Engineer: The target is a DUF4325 domain-containing protein from Bacteroidales: MKQVVLNNILTAKSYPEAGTEFGMILQNAIEDKDTVQIDMLGVEAIPTMFMTTSLGYIMSKYGVDSLKKTMIFKNITKVQIERIGKYINDYAEVYNIK

The starting nanobody, numbered sequentially along its chain, is: QVQLQQSGGGLVQAGGSLRLSCAASGRTFSKLAMGWFRQAPGKEREFVGGISSSGDTTTYADSVRGRFTISRDDAKATVYLQMNSLKPEDTAVYYCATNEFGLNLLTSEQVTIWGQGTQVTVSS

The predicted pose of the binder on its target:
């Protein structure tokens, strides 16, 4: 299991660059048949640009199920669950991804 | 809204085995990631283990790894916790848990849907 403190990525660079970095972490985990523990401690906002260049990228390349089974969340809030969940569902619907 | 109904549990001697069941109502079980948590008297509710919606990913707390096994039966909309080699330290109320978005969660504060709880007591 790989481990990420998401706020460290989100605060270190621009949102598109942070998303690309997180997307690469998820991609490497998927290709290694591994998982990523995502610690949401300190995360206040999850910008759409960040999600598009990370979660959106992964869903387009590997599918929704591959994304969901790879991510394991720690310290995520109810609001964040809803935002991430809605983003995944909306992205999958818009691009007809299974 | 998904409702979770737990069954199983009870009193067992140390070294024994027990299987807990958690049945989900509703038509979305195959989209749910399921988790098990436990709460011992005077302690916070802690993660025990989880299974992804596909069943391909299972995760266990270090304290139970190798002794507990999570499985799912989508046809029965049920998740199971097989507990082997039970210890007195495993004595707790056990809760199944989920969220409507199918995310895998390790902490109890963010869980949106809980089962009613099942007492497990392990005697020495």
């Amino acid at each position: 299991m790989k481990q990420v403190v998401l706020n460290n990525i989100l605060t270190a660079k621009s949102y598109p660059e942070a998303g690309t970095e997180f997307g690469m972490i998820l991609q490497n985990a998927i290709e290694d048949k591994d998982t990523v523990q995502i610690d949401m401690l300190g995360v206040e906002a999850i910008p759409t640009m960040f999600m598009t260049t990370s979660l959106g990228y992964i869903m387009s390349k590997y599918g929704v199920d591959s994304l969901k089974k790879t991510m394991i969340f720690k310290n995520i809030t109810k609001v964040q669950i809803e935002r991430i969940g809605k983003y995944i569902n909306d992205y999958a619907e818009v691009y007809n991804i299974k | 809204q998904v409702q979770l109904q737990q069954s199983g549990g009870g009193l067992v001697q140390a070294g024994g085995s027990l299987r807990l069941s958690c049945a989900a109502s509703g038509r979305t079980f195959s989209k749910l990631a399921m988790g098990w948590f436990r709460q011992a008297p005077g302690k916070e509710r802690e993660f025990v283990g989880g299974i992804s919606s596909s069943g391909d990913t299972t995760t266990y707390a270090d304290s139970v790894r190798g002794r507990f096994t999570i499985s799912r039966d989508d046809a029965k909309a049920t998740v199971y916790l097989q507990m082997n080699s039970l210890k007195p330290e495993d004595t707790a109320v056990y809760y199944c848990a989920t969220n409507e978005f199918g995310l895998n969660l390790l902490t109890s504060e963010q869980v949106t849907i809980w089962g009613q709880g099942t007492q497990v007591t392990v005697s020495s």

Analyst: Every structure and outcome here is a computed prediction, with no binding measured.

Engineer: What does D to Y at position 56, in the binder's CDR2, do?

Analyst: Predicted binding is greatly reduced. D56 forms a salt bridge with target K69, which neutral, bulky tyrosine cannot replace, and the variant has no reliable pose.

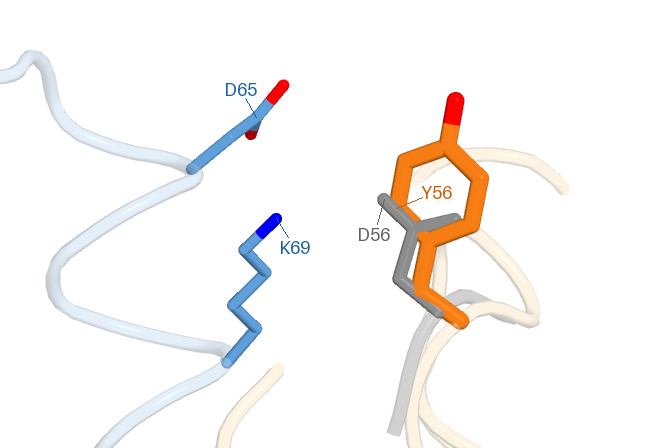
D to Y at 56 beside target D65 and K69, with old side chains gray, new ones orange and target residues blue. Throughout, dashed lines are the polar contacts of just the one model drawn; the discussion ignores those that don't recur across predictions.

Engineer: What about G to T at 102 with T to Y at 112, both in CDR3?

Analyst: The pair comes out far behind in the prediction. G102 only grazes target K68, T112 has no stable contact, and the variant's placement is uncertain. Either larger side chain could be responsible.

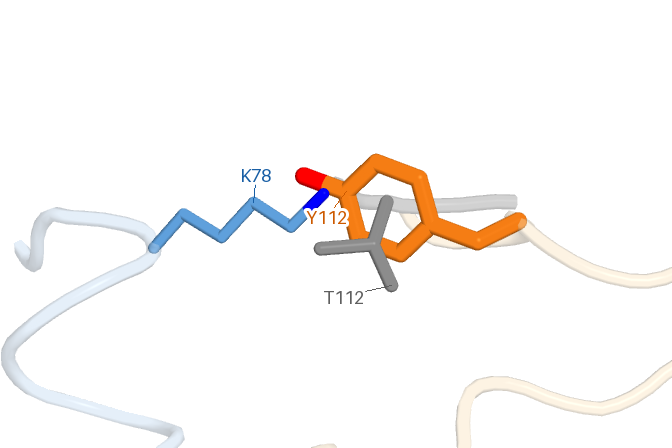
T to Y at 112, with target K78.

Engineer: And N to W at 104, in CDR3?

Analyst: Predicted affinity decreases. N104 hydrogen-bonds to the backbone of target K68 and M71, lies against I72 and pairs backbones with F73. Tryptophan yields no dependable pose, and probably cannot reproduce the small amide's bonding.

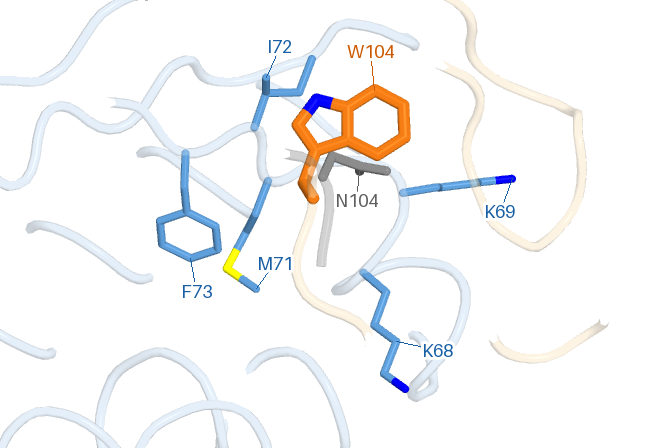
N to W at 104, overlaid on the earlier pose, with target K68, K69, M71, I72 and F73.

Engineer: How does D to K at 56 fare?

Analyst: Predicted binding is much weaker. The salt bridge would give way to a positive charge facing target K69, so repulsion may explain why no trustworthy pose emerges.

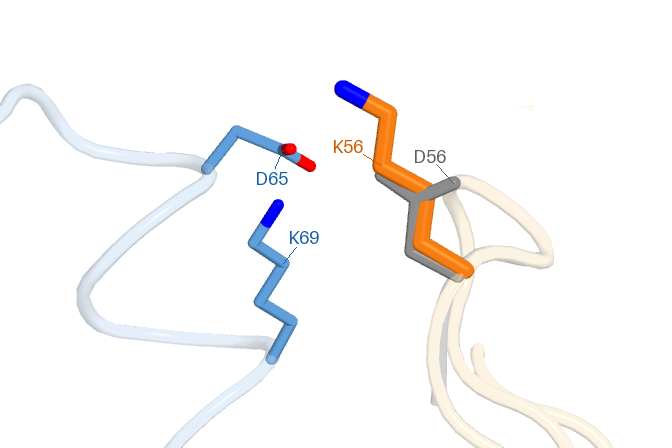
D to K at 56, overlaid on the earlier pose, with target D65 and K69.

Engineer: Next is L to G at 105, in CDR3.

Analyst: Predicted affinity drops sharply. L105 rests against I81 on a target helix. Glycine removes that hydrophobic side chain and may loosen the loop, and the pose becomes uncertain.

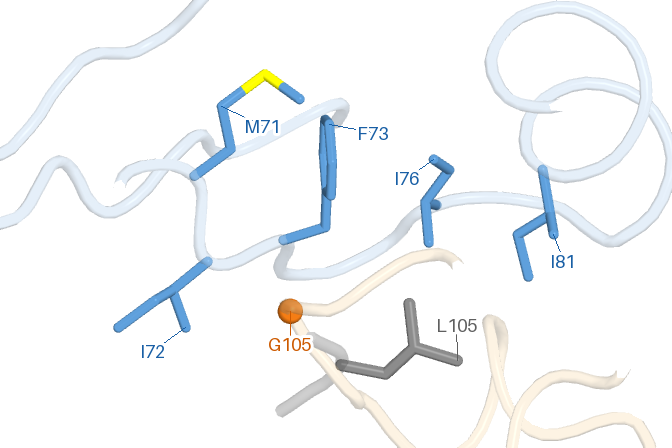
L to G at 105, overlaid on the earlier pose, near target I72, F73 and I81.

Engineer: And its neighbour, L to R at 106?

Analyst: Predicted binding is improved, making this the running best. Leucine contacts target Q37, I72, F73 and K74 and pairs backbones with F73, whereas arginine keeps only I72. Binder N104 and L105 lose contacts too, so the contacts don't explain the gain.

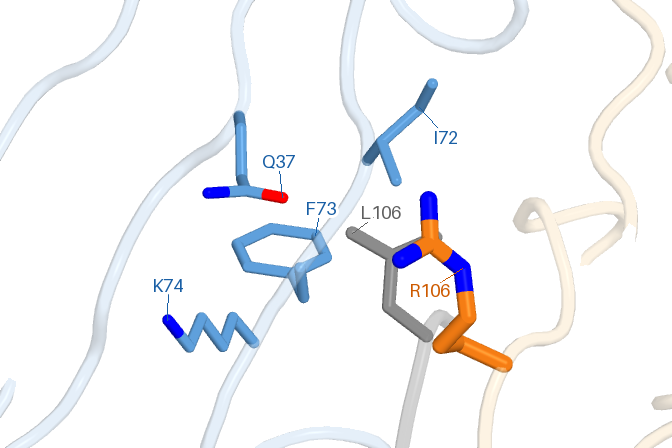
L to R at 106, with target Q37, I72, F73 and K74.

Engineer: With R106 in place, what about S to T at 54 and E to D at 109?

Analyst: Predicted binding is essentially unchanged, and neither mutation is kept. In CDR2, threonine reaches target D65 and K69, where serine has no lasting contact. In CDR3, either acid only brushes the target around I76 and I81. Added contacts need not bring a benefit.

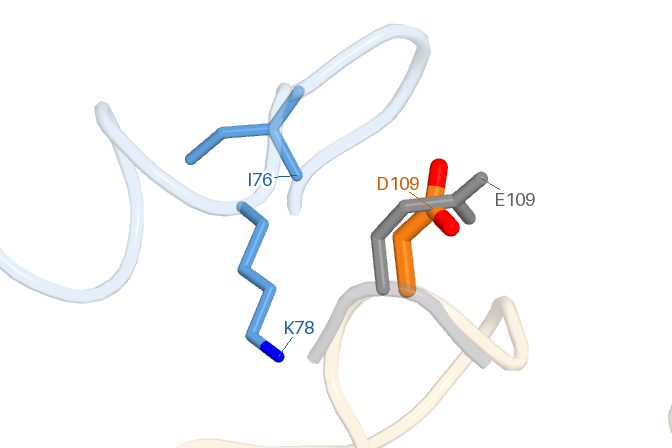
E to D at 109, with target I76 and K78.

Engineer: What happens with N to S at 104?

Analyst: It comes out behind in the prediction. In the running best, N104 only skims target K68 and K69, while serine hydrogen-bonds to the K68 backbone. That doesn't account for the loss, but both a larger and a smaller residue now trail asparagine.

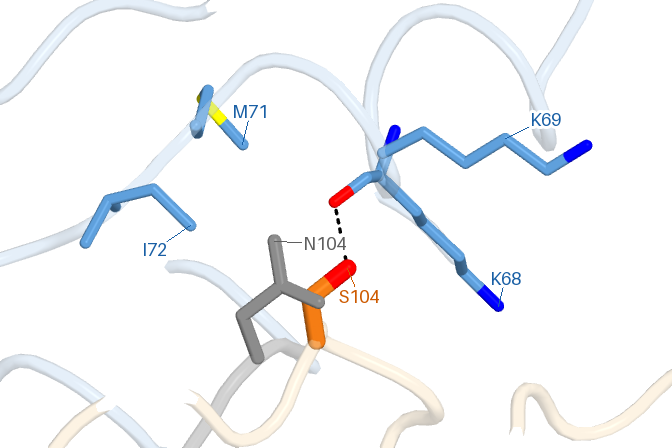
N to S at 104, with target K68, K69, M71 and I72.

Engineer: And Q to F at 110, in CDR3?

Analyst: Predicted affinity decreases steeply. Glutamine lightly touches target F73 and I81, while phenylalanine settles against both and I76. The hydrophobic match looks reasonable, so any cost may lie in how the loop accommodates a rigid ring.

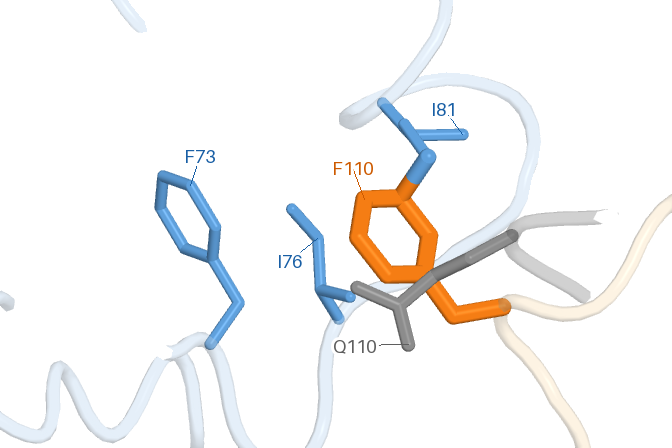
Q to F at 110, with target F73, I76 and I81.

Engineer: What does L to E at 103, in CDR3, do?

Analyst: Predicted binding is far weaker. L103 nestles against target I81 and I84, and glutamate gives no reliable pose. Burying a charge among those hydrophobic side chains is probably costly.

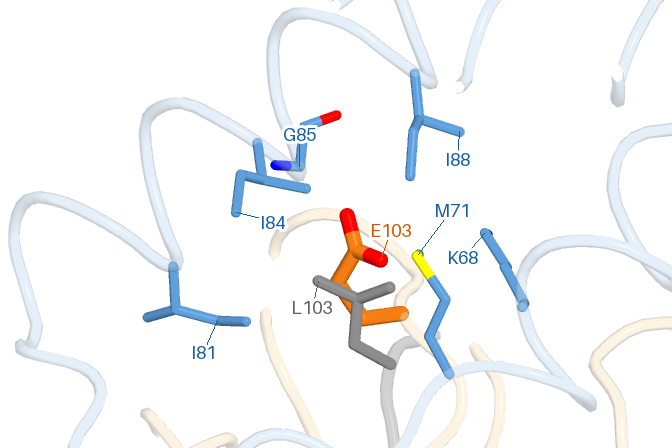
L to E at 103, near target I81, I84 and I88.

Engineer: How about F to L at 101, also in CDR3?

Analyst: That falls far behind in the prediction. Phenylalanine lies along the target helix at E82 and G85. Leucine keeps G85, trades E82 for I81 and hydrogen-bonds to K68 through its backbone. These contacts offer no clear reason for the drop.

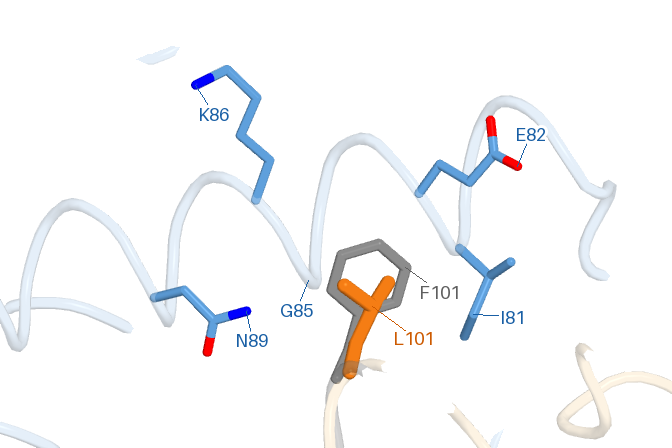
F to L at 101, near target I81, E82 and G85.

Engineer: And F to Y at 101 together with Q to I at 110?

Analyst: Predicted affinity increases, and both enter the running best. Tyrosine retains target E82 and G85, adding I81 and a backbone hydrogen bond to K68. Isoleucine sits against F73, I76 and I81, although binder L103 loses I81. Broader nonpolar contact may help, but neither mutation can be credited alone.

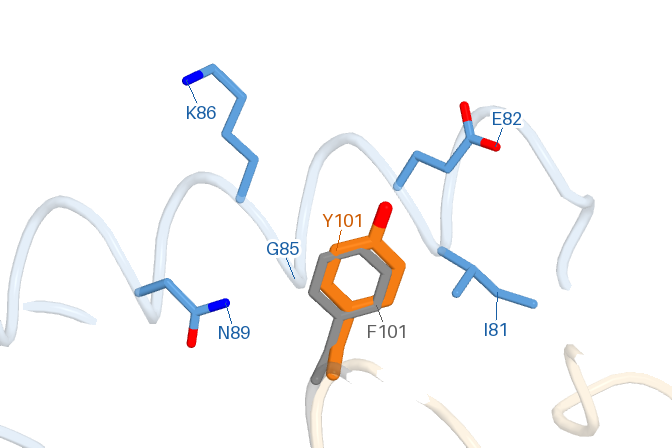
F to Y at 101, near target I81, E82 and G85.

Engineer: What about D to N at 56?

Analyst: It comes out ahead in the prediction and is carried forward. By now D56 has no persistent contact, so there is no salt bridge to lose. Asparagine hydrogen-bonds to target D65, which an aspartate would tend to repel. CDR3 contacts also rearrange, so that bond may be only part of the reason.

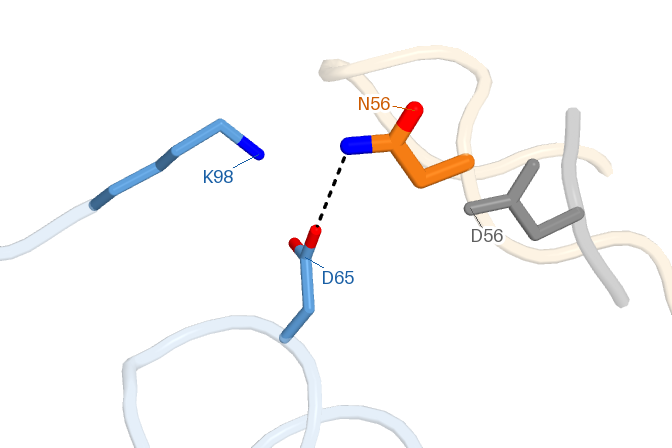
D to N at 56, with target D65 and K98.

Engineer: Next are E to R at 109 and I to V at 110.

Analyst: Predicted binding is greatly reduced. E109 lies against target K74 and hydrogen-bonds to the N75 backbone, whereas arginine makes only glancing contact. Valine keeps I81 but loses F73 and I76. The pose shifts, and CDR2 loses its bonds to D65. Charge reversal near K74, lost packing or both could be responsible.

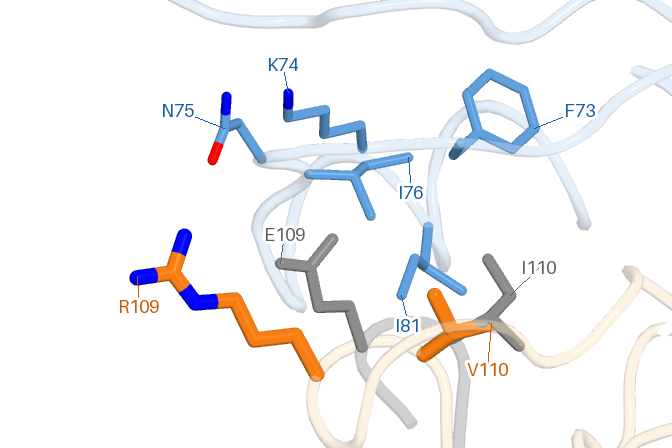
E to R at 109 and I to V at 110, near target F73, K74, N75, I76 and I81.

Engineer: And Y to S at 101 with I to G at 110?

Analyst: Predicted binding is stronger, and the pair joins the running best. Serine gives up target E82, G85 and N89, but hydrogen-bonds to the I81 backbone and, through its own backbone, to K68. Glycine swaps hydrophobic packing for backbone pairing with I76. The binder shifts, losing N56's bond to D65 while S52, T57 and T59 gain contacts at target K69 and I72. Together, the smaller residues may let it seat better.

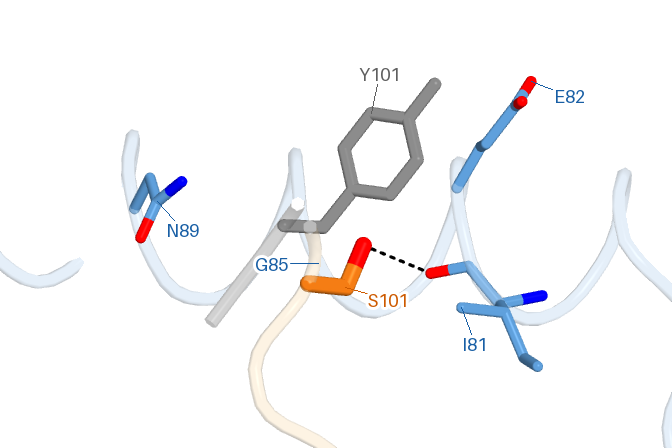
Y to S at 101, with target I81, E82, G85 and N89.

Engineer: How do T to S at 57 and G to I at 102 fare?

Analyst: Predicted affinity falls substantially. In CDR2, serine preserves threonine's contacts with target K69. Isoleucine reaches K68 and I88, where glycine only skirts K68, but binder S52, T59 and S101 lose contacts. Bulk at 102 may displace the loop, though that mutation isn't tested alone.

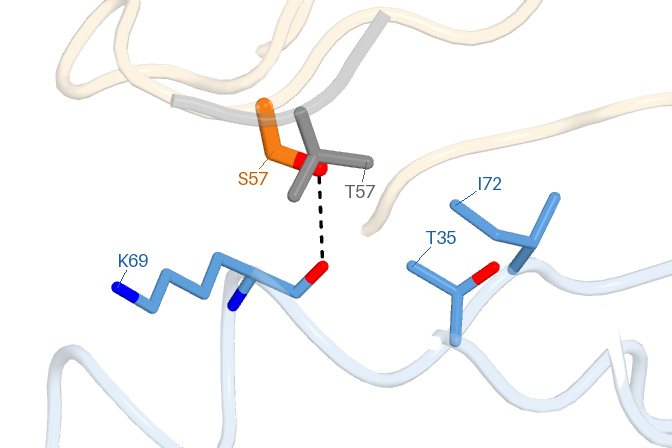
T to S at 57, with target T35, K69 and I72.

Engineer: What about G to Y at 110?

Analyst: It lands far behind in the prediction. Tyrosine contacts target F73 and hydrogen-bonds to its backbone, but glycine's pairing with I76 disappears. The pose shifts and CDR2 loses contacts with K69 and I72. As with phenylalanine, an aromatic ring seems hard to accommodate here.

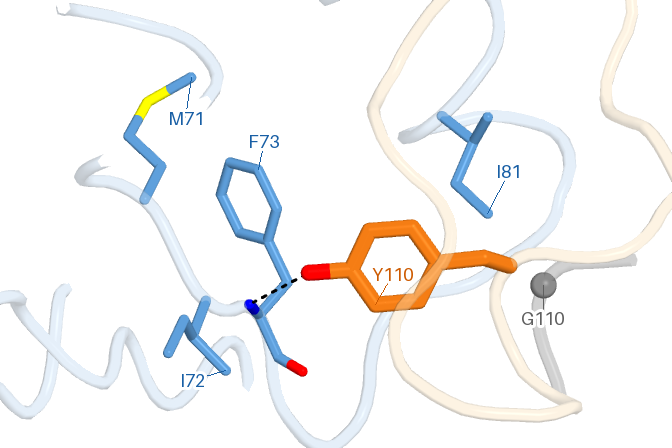
G to Y at 110, with the old binder overlaid on the new pose, near target F73 and I81.

Engineer: And T to L at 107, in CDR3?

Analyst: Predicted binding is much reduced. T107 lies against target K74 and hydrogen-bonds to the N75 backbone. Leucine merely grazes N75, and binder T57 loses its packing with K69. The missing hydroxyl is a likely cause.

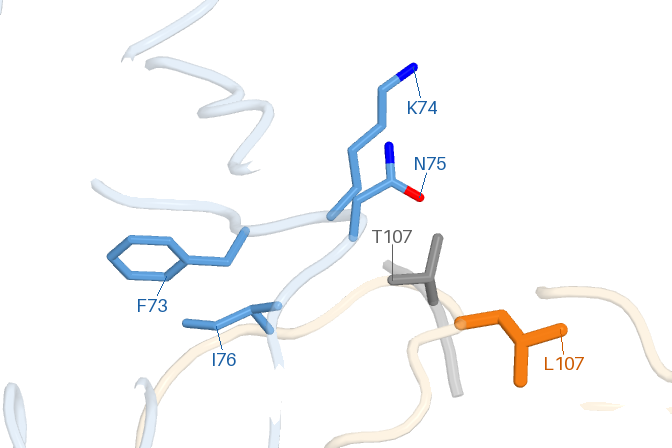
T to L at 107, with target F73, K74, N75 and I76.

Engineer: Which design is best overall?

Analyst: The one carrying N56, S101, R106 and G110, which comes out far ahead of the start in the prediction, with a confidently modelled interface: QVQLQQSGGGLVQAGGSLRLSCAASGRTFSKLAMGWFRQAPGKEREFVGGISSSGNTTTYADSVRGRFTISRDDAKATVYLQMNSLKPEDTAVYYCATNESGLNLRTSEGVTIWGQGTQVTVSS

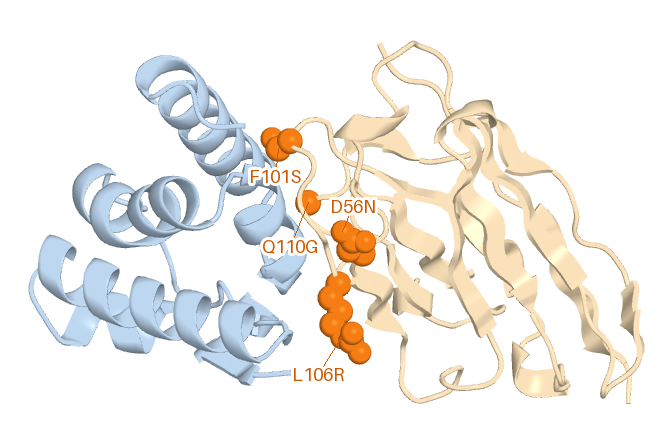
The final complex, with the target pale blue, the binder pale orange and side chains that differ from the start as orange spheres.

Engineer: So what does this target want from a binder?

Analyst: The predictions favor a CDR3 that hydrogen-bonds to the target's backbone while covering its hydrophobic patch. Binder N104 bonds to target K68 and M71, N104 and R106 pair with F73, T107 bonds to N75, and G110 pairs with I76. R106 also bonds to Q37 in the final model. That favors asparagine at 104, arginine at 106 and a small hydroxyl residue at 107.

The leucines at 103 and 105 supply hydrophobic contact around target I81, and serine at 101 does well together with glycine at 110. In CDR2, S52, T57 and T59 hold target K69 and I72, and position 56 favors asparagine once its salt bridge is gone.

The predictions argue against tyrosine or lysine at 56, a negative charge at 103, glycine at 105, leucine at 101 or 107, and aromatic rings at 110. Enlarging G102 is also suspect, though that evidence comes only from paired mutations.